Antibody swaps against a Gemella YukD family protein

The antibody Fv covers a stretch of strand, the adjoining helix face and nearby loops on its target, a YukD family type VII secretion protein from Gemella.

Target sequence: MNTEYIDISLDFRKYIDKVVDIRVPNNMTVKELLKIIVESYGLPLEIKNPSIRVENFNVMLTGFSFLYSSQYVRNGSLLVVEKL

Starting Fv: VH: QVQLVQSGAEVKKPGSSVKVSCKASGGSFSSLGISWVRQAPGQGLEYLGWIMTYFGDTKYNEKFKGRVTITADKSTSTAYMELSSLRSEDTAVYYCARGTTPGAIFDLALDYWGQGTMVTVSS VL: DVVMTQSPLSLPVTLGQPASISCRSSQSLVDSNGNTLLYWFQQRPGQSPRRLIYKVSNRASGVPDRFSGSGSGTDFTLKISRVEAEDVGVYYCMQLSLDISTFGQGTKLEIK

Predicted structure:
Amino acid sequence: MNTEYIDISLDFRKYIDKVVDIRVPNNMTVKELLKIIVESYGLPLEIKNPSIRVENFNVMLTGFSFLYSSQYVRNGSLLVVEKL
Amino acid sequence: QVQLVQSGAEVKKPGSSVKVSCKASGGSFSSLGISWVRQAPGQGLEYLGWIMTYFGDTKYNEKFKGRVTITADKSTSTAYMELSSLRSEDTAVYYCARGTTPGAIFDLALDYWGQGTMVTVSS
Amino acid sequence: DVVMTQSPLSLPVTLGQPASISCRSSQSLVDSNGNTLLYWFQQRPGQSPRRLIYKVSNRASGVPDRFSGSGSGTDFTLKISRVEAEDVGVYYCMQLSLDISTFGQGTKLEIK
């Protein structure tokens, strides 16, 4: 149960022209993270059943996945928002 | 519009404690945190620490180790900074600002500041 | 701890002339994503700090285009192309790259 803060980017460009650079704890779920970002920027997006893809790998995380659940989610990762 | 409104000025004696509040309005409190910064009269800015308001995680500047406690109350959208064992050199204006080192949305970090709270420590 | 060193600490400027403030960090401010986490703040007399520049060169909302930031690695510069009376105040650089942010000492800009 080691909490680690990681520097990642979230790519929302399927939905809005924005890529967000953040430093977050890896003990967040994908859904929690996306909700915080949408609220913080006041984005006109609703989070329902989200998923992200780790760019350059064939890896998807669902909304209930913790960021730490994938070894490919680490400092420098680009997480492409596939579904909201 | 995002606003951070701080509690009023305080005059304290050495050895006592002070607790400064910072209330967020305009939907800013669930952002990734609140930072606390102080400025002694005629001096520069000094970072005290932060809280990730969503998770309650905190981190403090080692200079203040053991004397600073940062908390948050989500139900009132308010963050608090408590400084204990006050000394005369703690006389300063204390600011809250939106954003933290970790949990920072880097484009938004420290984009809004409270009005400041003057804390005067005198014997 | 990352030490942020500003120069000059006092900067008297004639109205309408350019001004330049240097900031140097004791280590690289580049993060894992290639972002350089260097920020500039302005504090007018009697006011709270105001963010001017984020991530080296990005002007914050409402900041006039006469303000610009540049630099890379450990060396950074804030420039004001034509100083106006309202620019009087203290300017701080800040790093956001570690657990605890640190500020430069401040540069006091005055109209001479």
């Amino acid at each position: 149960m080691n909490t680690e803060y990681i520097d990642i980017s979230l790519d929302f460009r399927k939905y809005i022209d924005k890529v967000v650079d953040i430093r977050v704890p890896n003990n967040m779920t994908v859904k929690e993270l996306l909700k915080i970002i949408v609220e913080s920027y006041g984005l006109p997006l609703e989070i329902k059943n989200p998923s992200i893809r780790v760019e350059n790998f064939n890896v998807m995380l669902t909304g209930f996945s913790f960021l730490y659940s994938s070894q490919y989610v680490r400092n420098g990762s680009l997480l492409v928002v596939e579904k909201l | 519009q995002v606003q951070l409104v701080q509690s009023g000025a305080e005059v304290k004696k050495p050895g006592s404690s002070v607790k400064v509040s910072c209330k967020a309005s305009g939907g800013s409190f669930s952002s990734l945190g609140i930072s606390w910064v102080r400025q002694a009269p005629g001096q520069g800015l000094e970072y005290l620490g932060w809280i990730m308001t969503y998770f309650g995680d905190t981190k403090y500047n080692e200079k203040f180790k053991g004397r600073v406690t940062i908390t948050a109350d989500k139900s009132t959208s308010t963050a608090y900074m408590e400084l204990s064992s006050l000394r005369s050199e703690d006389t300063a204006v204390y600011y809250c600002a939106r954003g933290t080192t970790p949990g920072a949305i880097f484009d938004l970090a420290l984009d809004y500041w409270g009005q400041g709270t003057m804390v005067t420590v005198s014997s | 701890d990352v030490v942020m060193t500003q120069s000059p600490l006092s900067l008297p400027v004639t109205l309408g002339q350019p001004a330049s403030i240097s900031c140097r960090s004791s280590q690289s401010l580049v993060d894992s994503n290639g972002n350089t986490l260097l920020y500039w703040f302005q504090q007018r007399p009697g006011q709270s700090p105001r963010r001017l520049i984020y991530k080296v060169s990005n002007r914050a909302s409402g900041v006039p285009d006469r303000f610009s930031g540049s630099g890379s690695g450990t060396d950074f510069t804030l420039k004001i192309s034509r100083v106006e009376a309202e620019d009087v105040g203290v300017y701080y650089c800040m790093q956001l790259s570690l657990d605890i942010s640190t500020f430069g000492q401040g540069t006091k800009l005055e109209i001479k």

Every effect described rests on a model's assessment of a predicted interface, so structures and outcomes alike are computed, not measured. Binder residues are marked VH or VL and numbered sequentially along each chain; unmarked residues belong to the target. Each round is compared with the template, the best design so far.

Round 1. What does VH S30->H + VH T101->Q + VH L108->N do to the starting Fv? Prediction: The ranking is essentially unchanged, and the template stays. VH Q101 loses the backbone hydrogen bond to R23, and VH N108 only grazes S40 and Y41, where leucine packs. VH H30 remains peripheral. A new hydrogen bond from VL S32 to D7 may offset the losses.

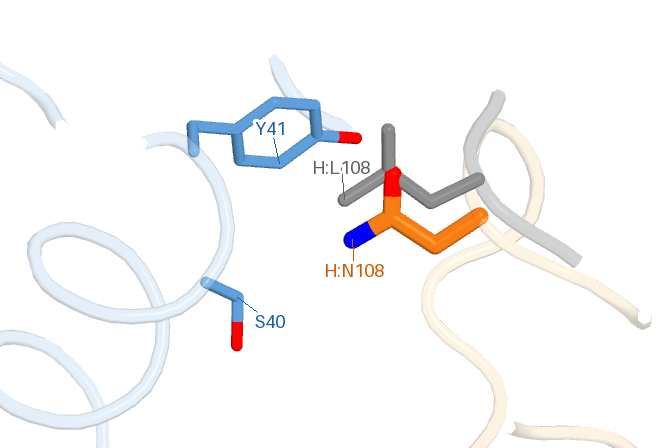
VH L108->N beside S40 and Y41, with the old side chain gray, the new one orange and target residues blue. In every panel, a dashed line is a polar contact in that particular model; the description keeps to bonds found in a majority of the models.

Round 2. How does VH L32->P + VH R98->G + VL N35->F fare? Prediction: It ranks far worse. In the template, VH L32 rests on I36, VH R98 brushes S40 and VL N35 hydrogen-bonds to D21. The variant cannot be placed reliably, so its contacts are unknown. Proline and glycine may disturb the loops, but no single swap can be blamed.

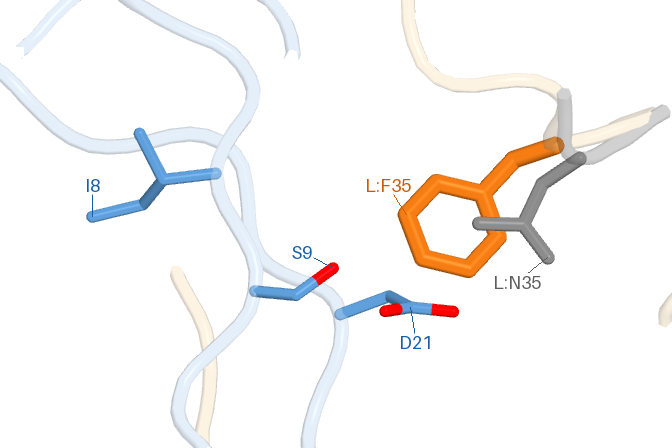
VL N35->F overlaid on the template's pose, near I8, S9 and D21.

Round 3. What follows from VH I105->Y + VH F106->Y + VL S32->W? Prediction: The predicted effect is strongly negative, with no dependable binding geometry. The template sets VH I105 against I22, I37 and Y41, VH F106 along D21, I22 and R23, and VL S32 against N75. All the replacements are larger, so crowding is a plausible cause.

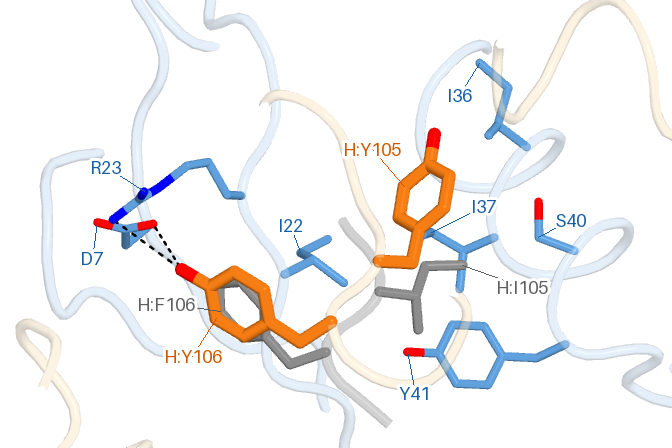
VH I105->Y + VH F106->Y with I22, R23, I37 and Y41.

Round 4. What about VH L32->V + VH G103->N + VL S32->N? Prediction: It underperforms badly in silico. The swaps alter residues that meet I36, the R23 backbone and N75, respectively. The variant's position on the target is uncertain, so contacts cannot show which change matters.

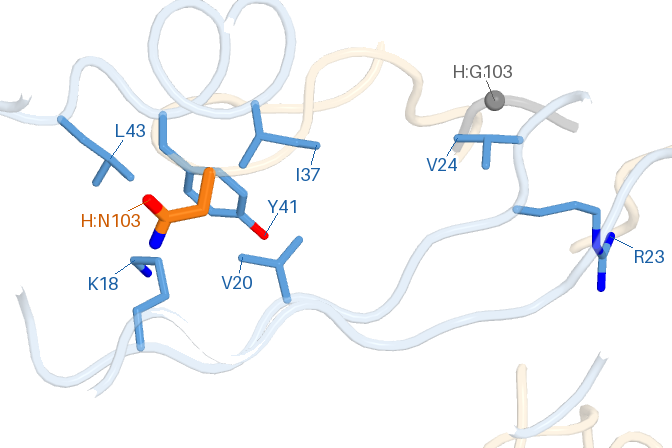
VH G103->N overlaid on the template's pose, with R23, V24 and I37.

Round 5. What does VH D107->Y do alone? Prediction: It is predicted to impair binding severely, and no trustworthy complex emerges. The aspartate only skims Y41, which does not explain so large a loss. It may help shape CDR-H3, or tyrosine may not fit there.

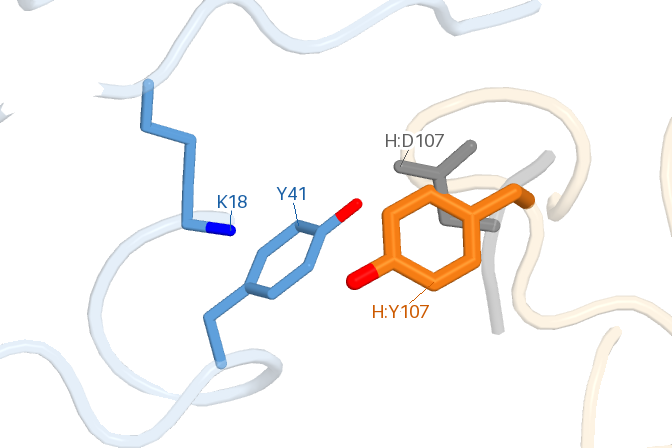
VH D107->Y overlaid on the template's pose, near K18 and Y41.

Round 6. How does VH T101->G compare? Prediction: It ranks better and becomes the template. The backbone hydrogen bond to R23 gives way to a faint touch, so the contacts do not account for the gain. Glycine allows backbone angles that threonine disfavors, perhaps letting CDR-H3 settle more comfortably.

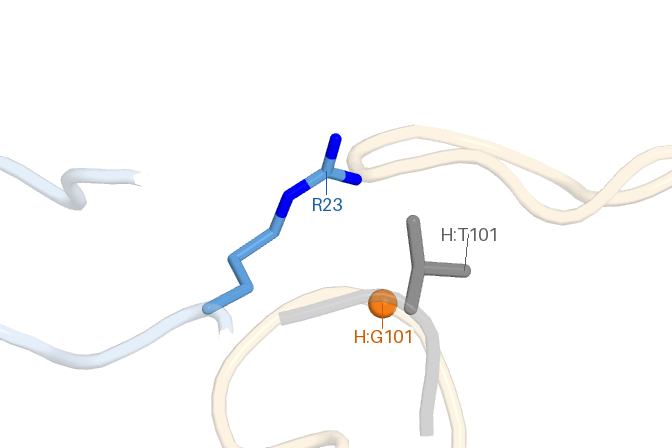
VH T101->G beside R23.

Round 7. What happens with VH P102->N + VL N33->F + VL N35->F? Prediction: The predicted effect is negative. VH N102 gives up proline's packing on Y5. VL F33 lies against D7 and N75 but loses asparagine's hydrogen bonds to the backbone of D7, I8 and G76, while VL F35 meets D7 as well as D21. The losses seem to outweigh the additions, which include VH S28 against S40 and a salt bridge from VL D31 to R23.

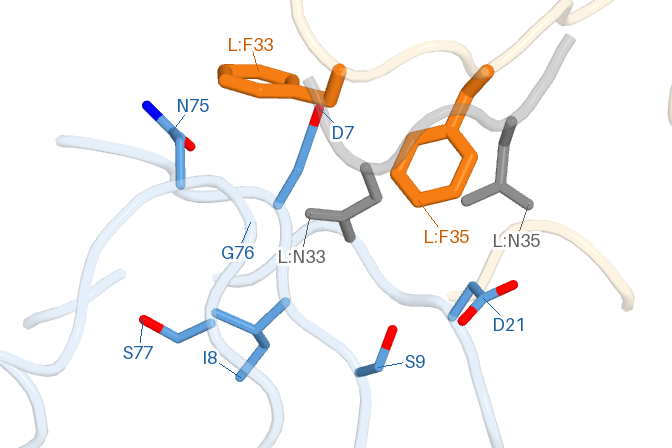
VL N33->F + VL N35->F with D7, I8, D21, N75 and G76.

Round 8. What is the effect of VH G103->I? Prediction: It ranks worse. Isoleucine reaches the hydrophobic P25, M28 and I36, but glycine's backbone bond to R23 disappears, as does the contact of VH M52 with P25. In this template, the added packing apparently does not repay those losses.

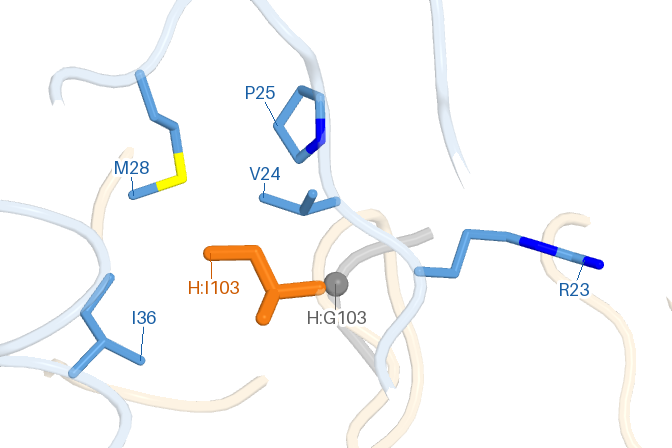
VH G103->I among R23, P25, M28 and I36.

Round 9. Where does VH R98->F + VL S32->M land? Prediction: It ranks far worse, and its placement is unreliable. Methionine cannot reproduce the hydroxyl of VL S32, a residue that hydrogen-bonds to D7 and sits against N75. VH R98 hardly reaches S40 but may support the base of CDR-H3. Either swap could be responsible.

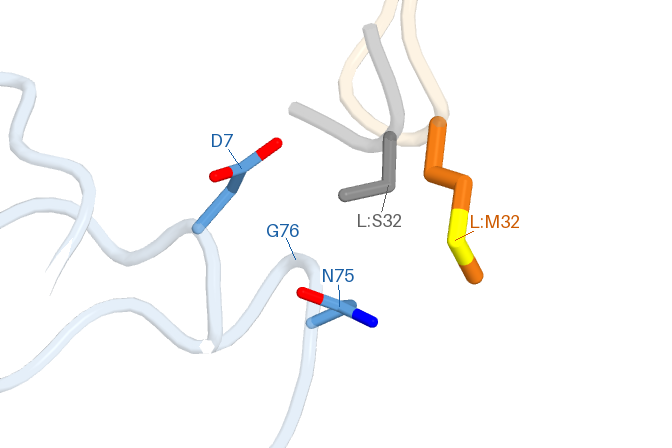
VL S32->M overlaid on the template's pose, near D7, N75 and G76.

Round 10. What comes of VH G101->Y + VH P102->I + VH A104->D? Prediction: The combination is predicted to impair binding greatly, leaving no credible pose. In the template, this segment touches Y5 through VH P102 and pairs with the R23 backbone through VH A104. Adding bulk and charge while removing both glycine and proline may reshape it.

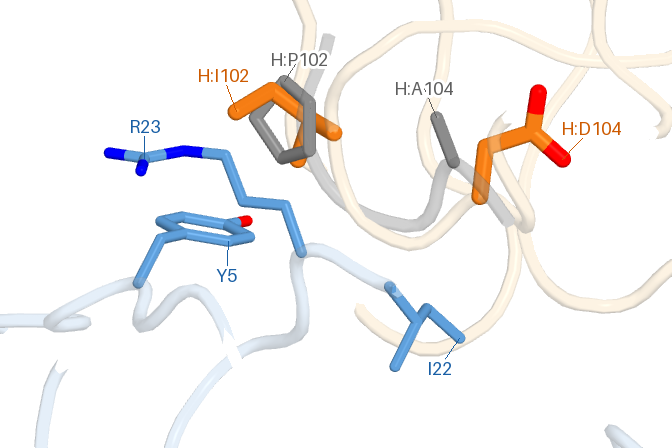
VH P102->I + VH A104->D with Y5, I22 and R23.

Round 11. How does VH R98->A + VL N33->H + VL K55->N perform? Prediction: It underperforms by a wide margin in silico, and its contacts cannot be read with confidence. Neutral asparagine cannot keep the salt bridge from VL K55 to D21, and histidine may not match the bonds from VL N33 to the backbone of D7, I8 and G76. Losing VH R98 could also contribute.

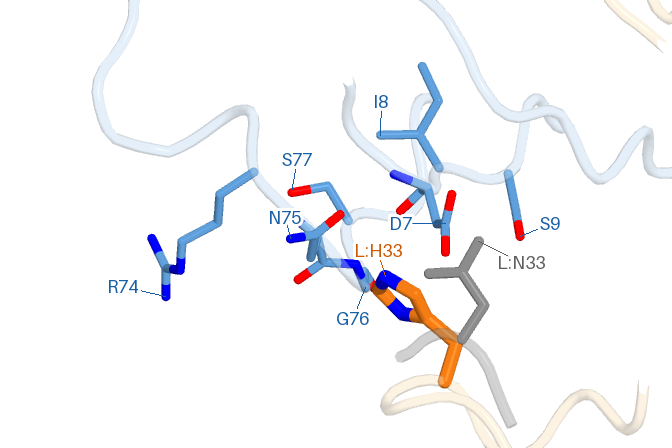
VL N33->H overlaid on the template's pose, near D7, I8 and G76.

Round 12. What does VH Y54->F + VH G103->I + VH A104->V do? Prediction: It ranks far better and is the new template. VH V104 keeps the backbone bond to R23 and adds packing there, while VH I103 trades its own backbone bond for contact with M28 and I36. VH F54 stays against E32 and I36 but loses M28 and the hydrogen bond to E32. Hydrogen bonds appear from VH S31 to E39 and VH D107 to Y41, as CDR-H2 sheds contacts with Y5, P25 and N27. Since VH G103->I alone ranks worse, its companions matter; valine may steady the loop, though no variant isolates it.

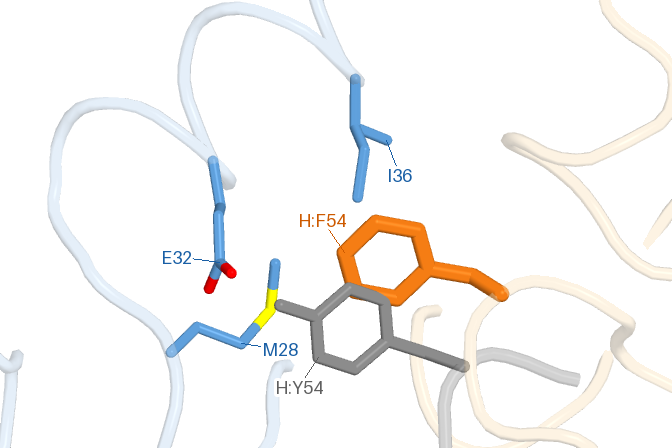
VH Y54->F beside M28, E32 and I36.

Round 13. What results from VH I103->V + VH F106->M + VL L98->F? Prediction: The predicted effect is large and negative. VH M106 retains the backbone bond to D21 but lacks the ring's packing on I22 and R23. VH V103 meets P25 instead of M28 and I36, and VL F98 keeps R23 but leaves Y5. VH D107 also loses Y41 and sits near the like-charged D21, and the salt bridge from VL D31 to R23 breaks. Thinner packing and poorer charge pairing may both count.

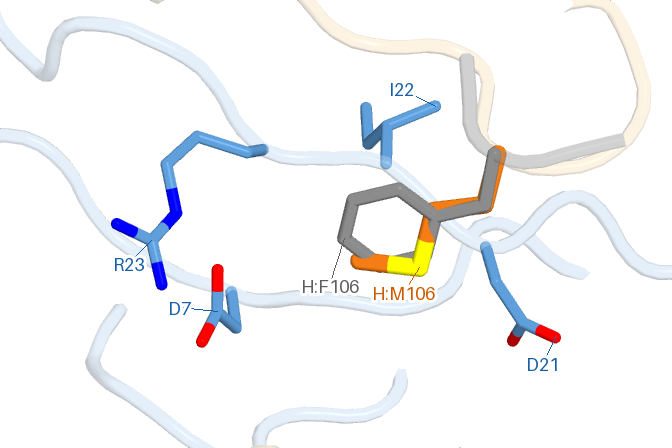
VH F106->M with D7, D21, I22 and R23.

Round 14. What about VH A109->P? Prediction: It is predicted to improve binding and is carried forward. Neither residue holds a lasting contact with the target, so the effect is probably indirect, perhaps through proline stiffening CDR-H3. VH R98 gains a hydrogen bond to the S40 backbone, although VH F55 and VH I103 leave M28 and VL L98 leaves Y5.

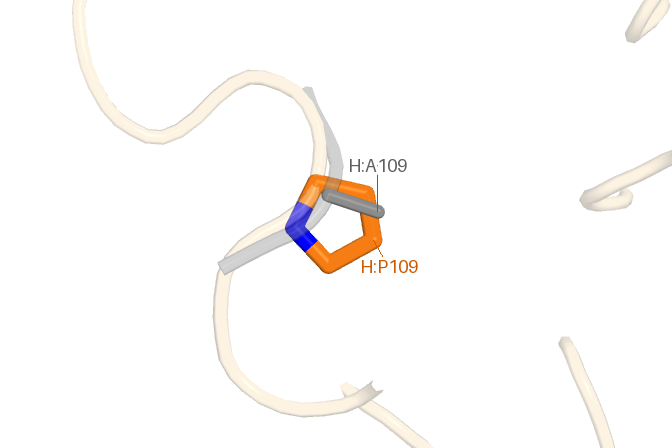
VH A109->P, with no target residue close enough to draw.

Round 15. How does VH V104->Y + VL N33->D fare? Prediction: It ranks far worse. The contacts alone hardly explain this: VH Y104 keeps the backbone bond and lies against R23, while VL D33 adds a salt bridge to R23 and a hydrogen bond to N75. However, aspartate puts a negative charge beside D7, where neutral asparagine rests in the template. That repulsion, or tyrosine's bulk, may outweigh the gains.

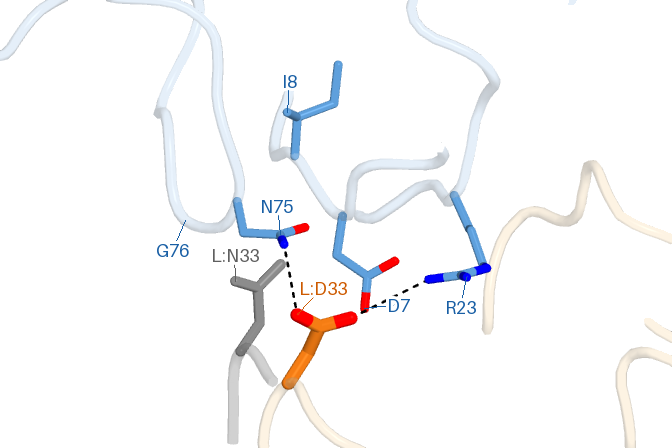
VL N33->D among D7, R23 and N75.

Round 16. What happens with VH M52->E + VH F54->Y? Prediction: It outperforms the template in silico and replaces it. The restored VH Y54 hydrogen-bonds to E32, keeps M28 and exchanges I36 for P25, while VH F55 gains T3. VH E52 has no stable target contact, whereas methionine grazes Y5. The hydroxyl is a plausible contributor, but the swaps are not tested separately.

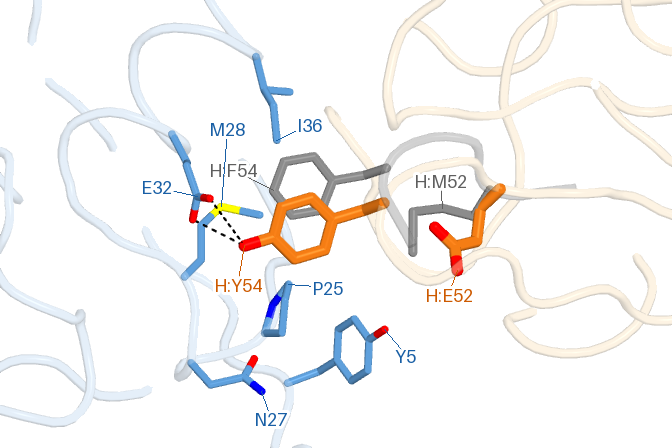
VH M52->E + VH F54->Y with Y5, P25, M28 and E32.

The best design overall is that of round 16, carrying VH M52->E + VH T101->G + VH G103->I + VH A104->V + VH A109->P. It ranks far better than the start, and its interface is predicted with confidence.

Final Fv: VH: QVQLVQSGAEVKKPGSSVKVSCKASGGSFSSLGISWVRQAPGQGLEYLGWIETYFGDTKYNEKFKGRVTITADKSTSTAYMELSSLRSEDTAVYYCARGTGPIVIFDLPLDYWGQGTMVTVSS VL: DVVMTQSPLSLPVTLGQPASISCRSSQSLVDSNGNTLLYWFQQRPGQSPRRLIYKVSNRASGVPDRFSGSGSGTDFTLKISRVEAEDVGVYYCMQLSLDISTFGQGTKLEIK

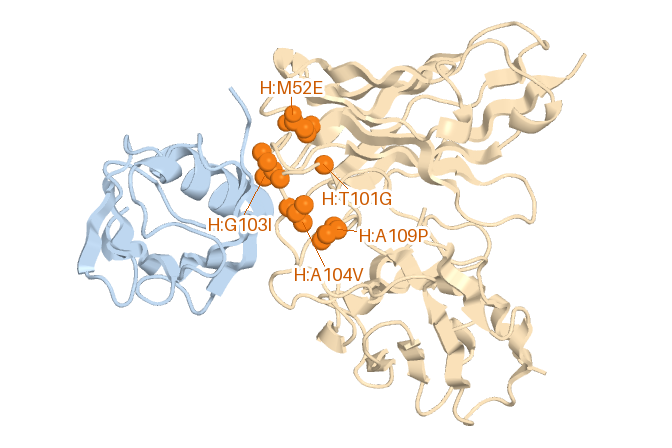
The final complex, with the target pale blue, the binder pale orange and side chains that differ from the start as orange spheres.

What does this target want from a binder? The predictions favor a CDR-H3 that pairs backbone to backbone with the target's strand, VH V104 with R23 and VH F106 with D21. Hydrophobic side chains surround that pairing: VH I103 on P25, VH I105 against I22, I37 and Y41, and the VH F106 ring across I22 and R23. Glycine at VH 101 and proline at VH 109 each help, probably through loop shape, whereas isoleucine at VH 103 is favored only in combination.

At the edges, the favored design has aromatic VH Y54 and VH F55 near P25, neutral polar VL N33 beside D7, and opposite charges pairing VL K55 with D21 and VL D31 with R23. The predictions disfavor tyrosine at VH 107. On the weaker evidence of combined swaps, they also argue against replacing VH R98, VH P102, VH I105 or VH F106, and against acidic or aromatic side chains at VH 104 or VL 33.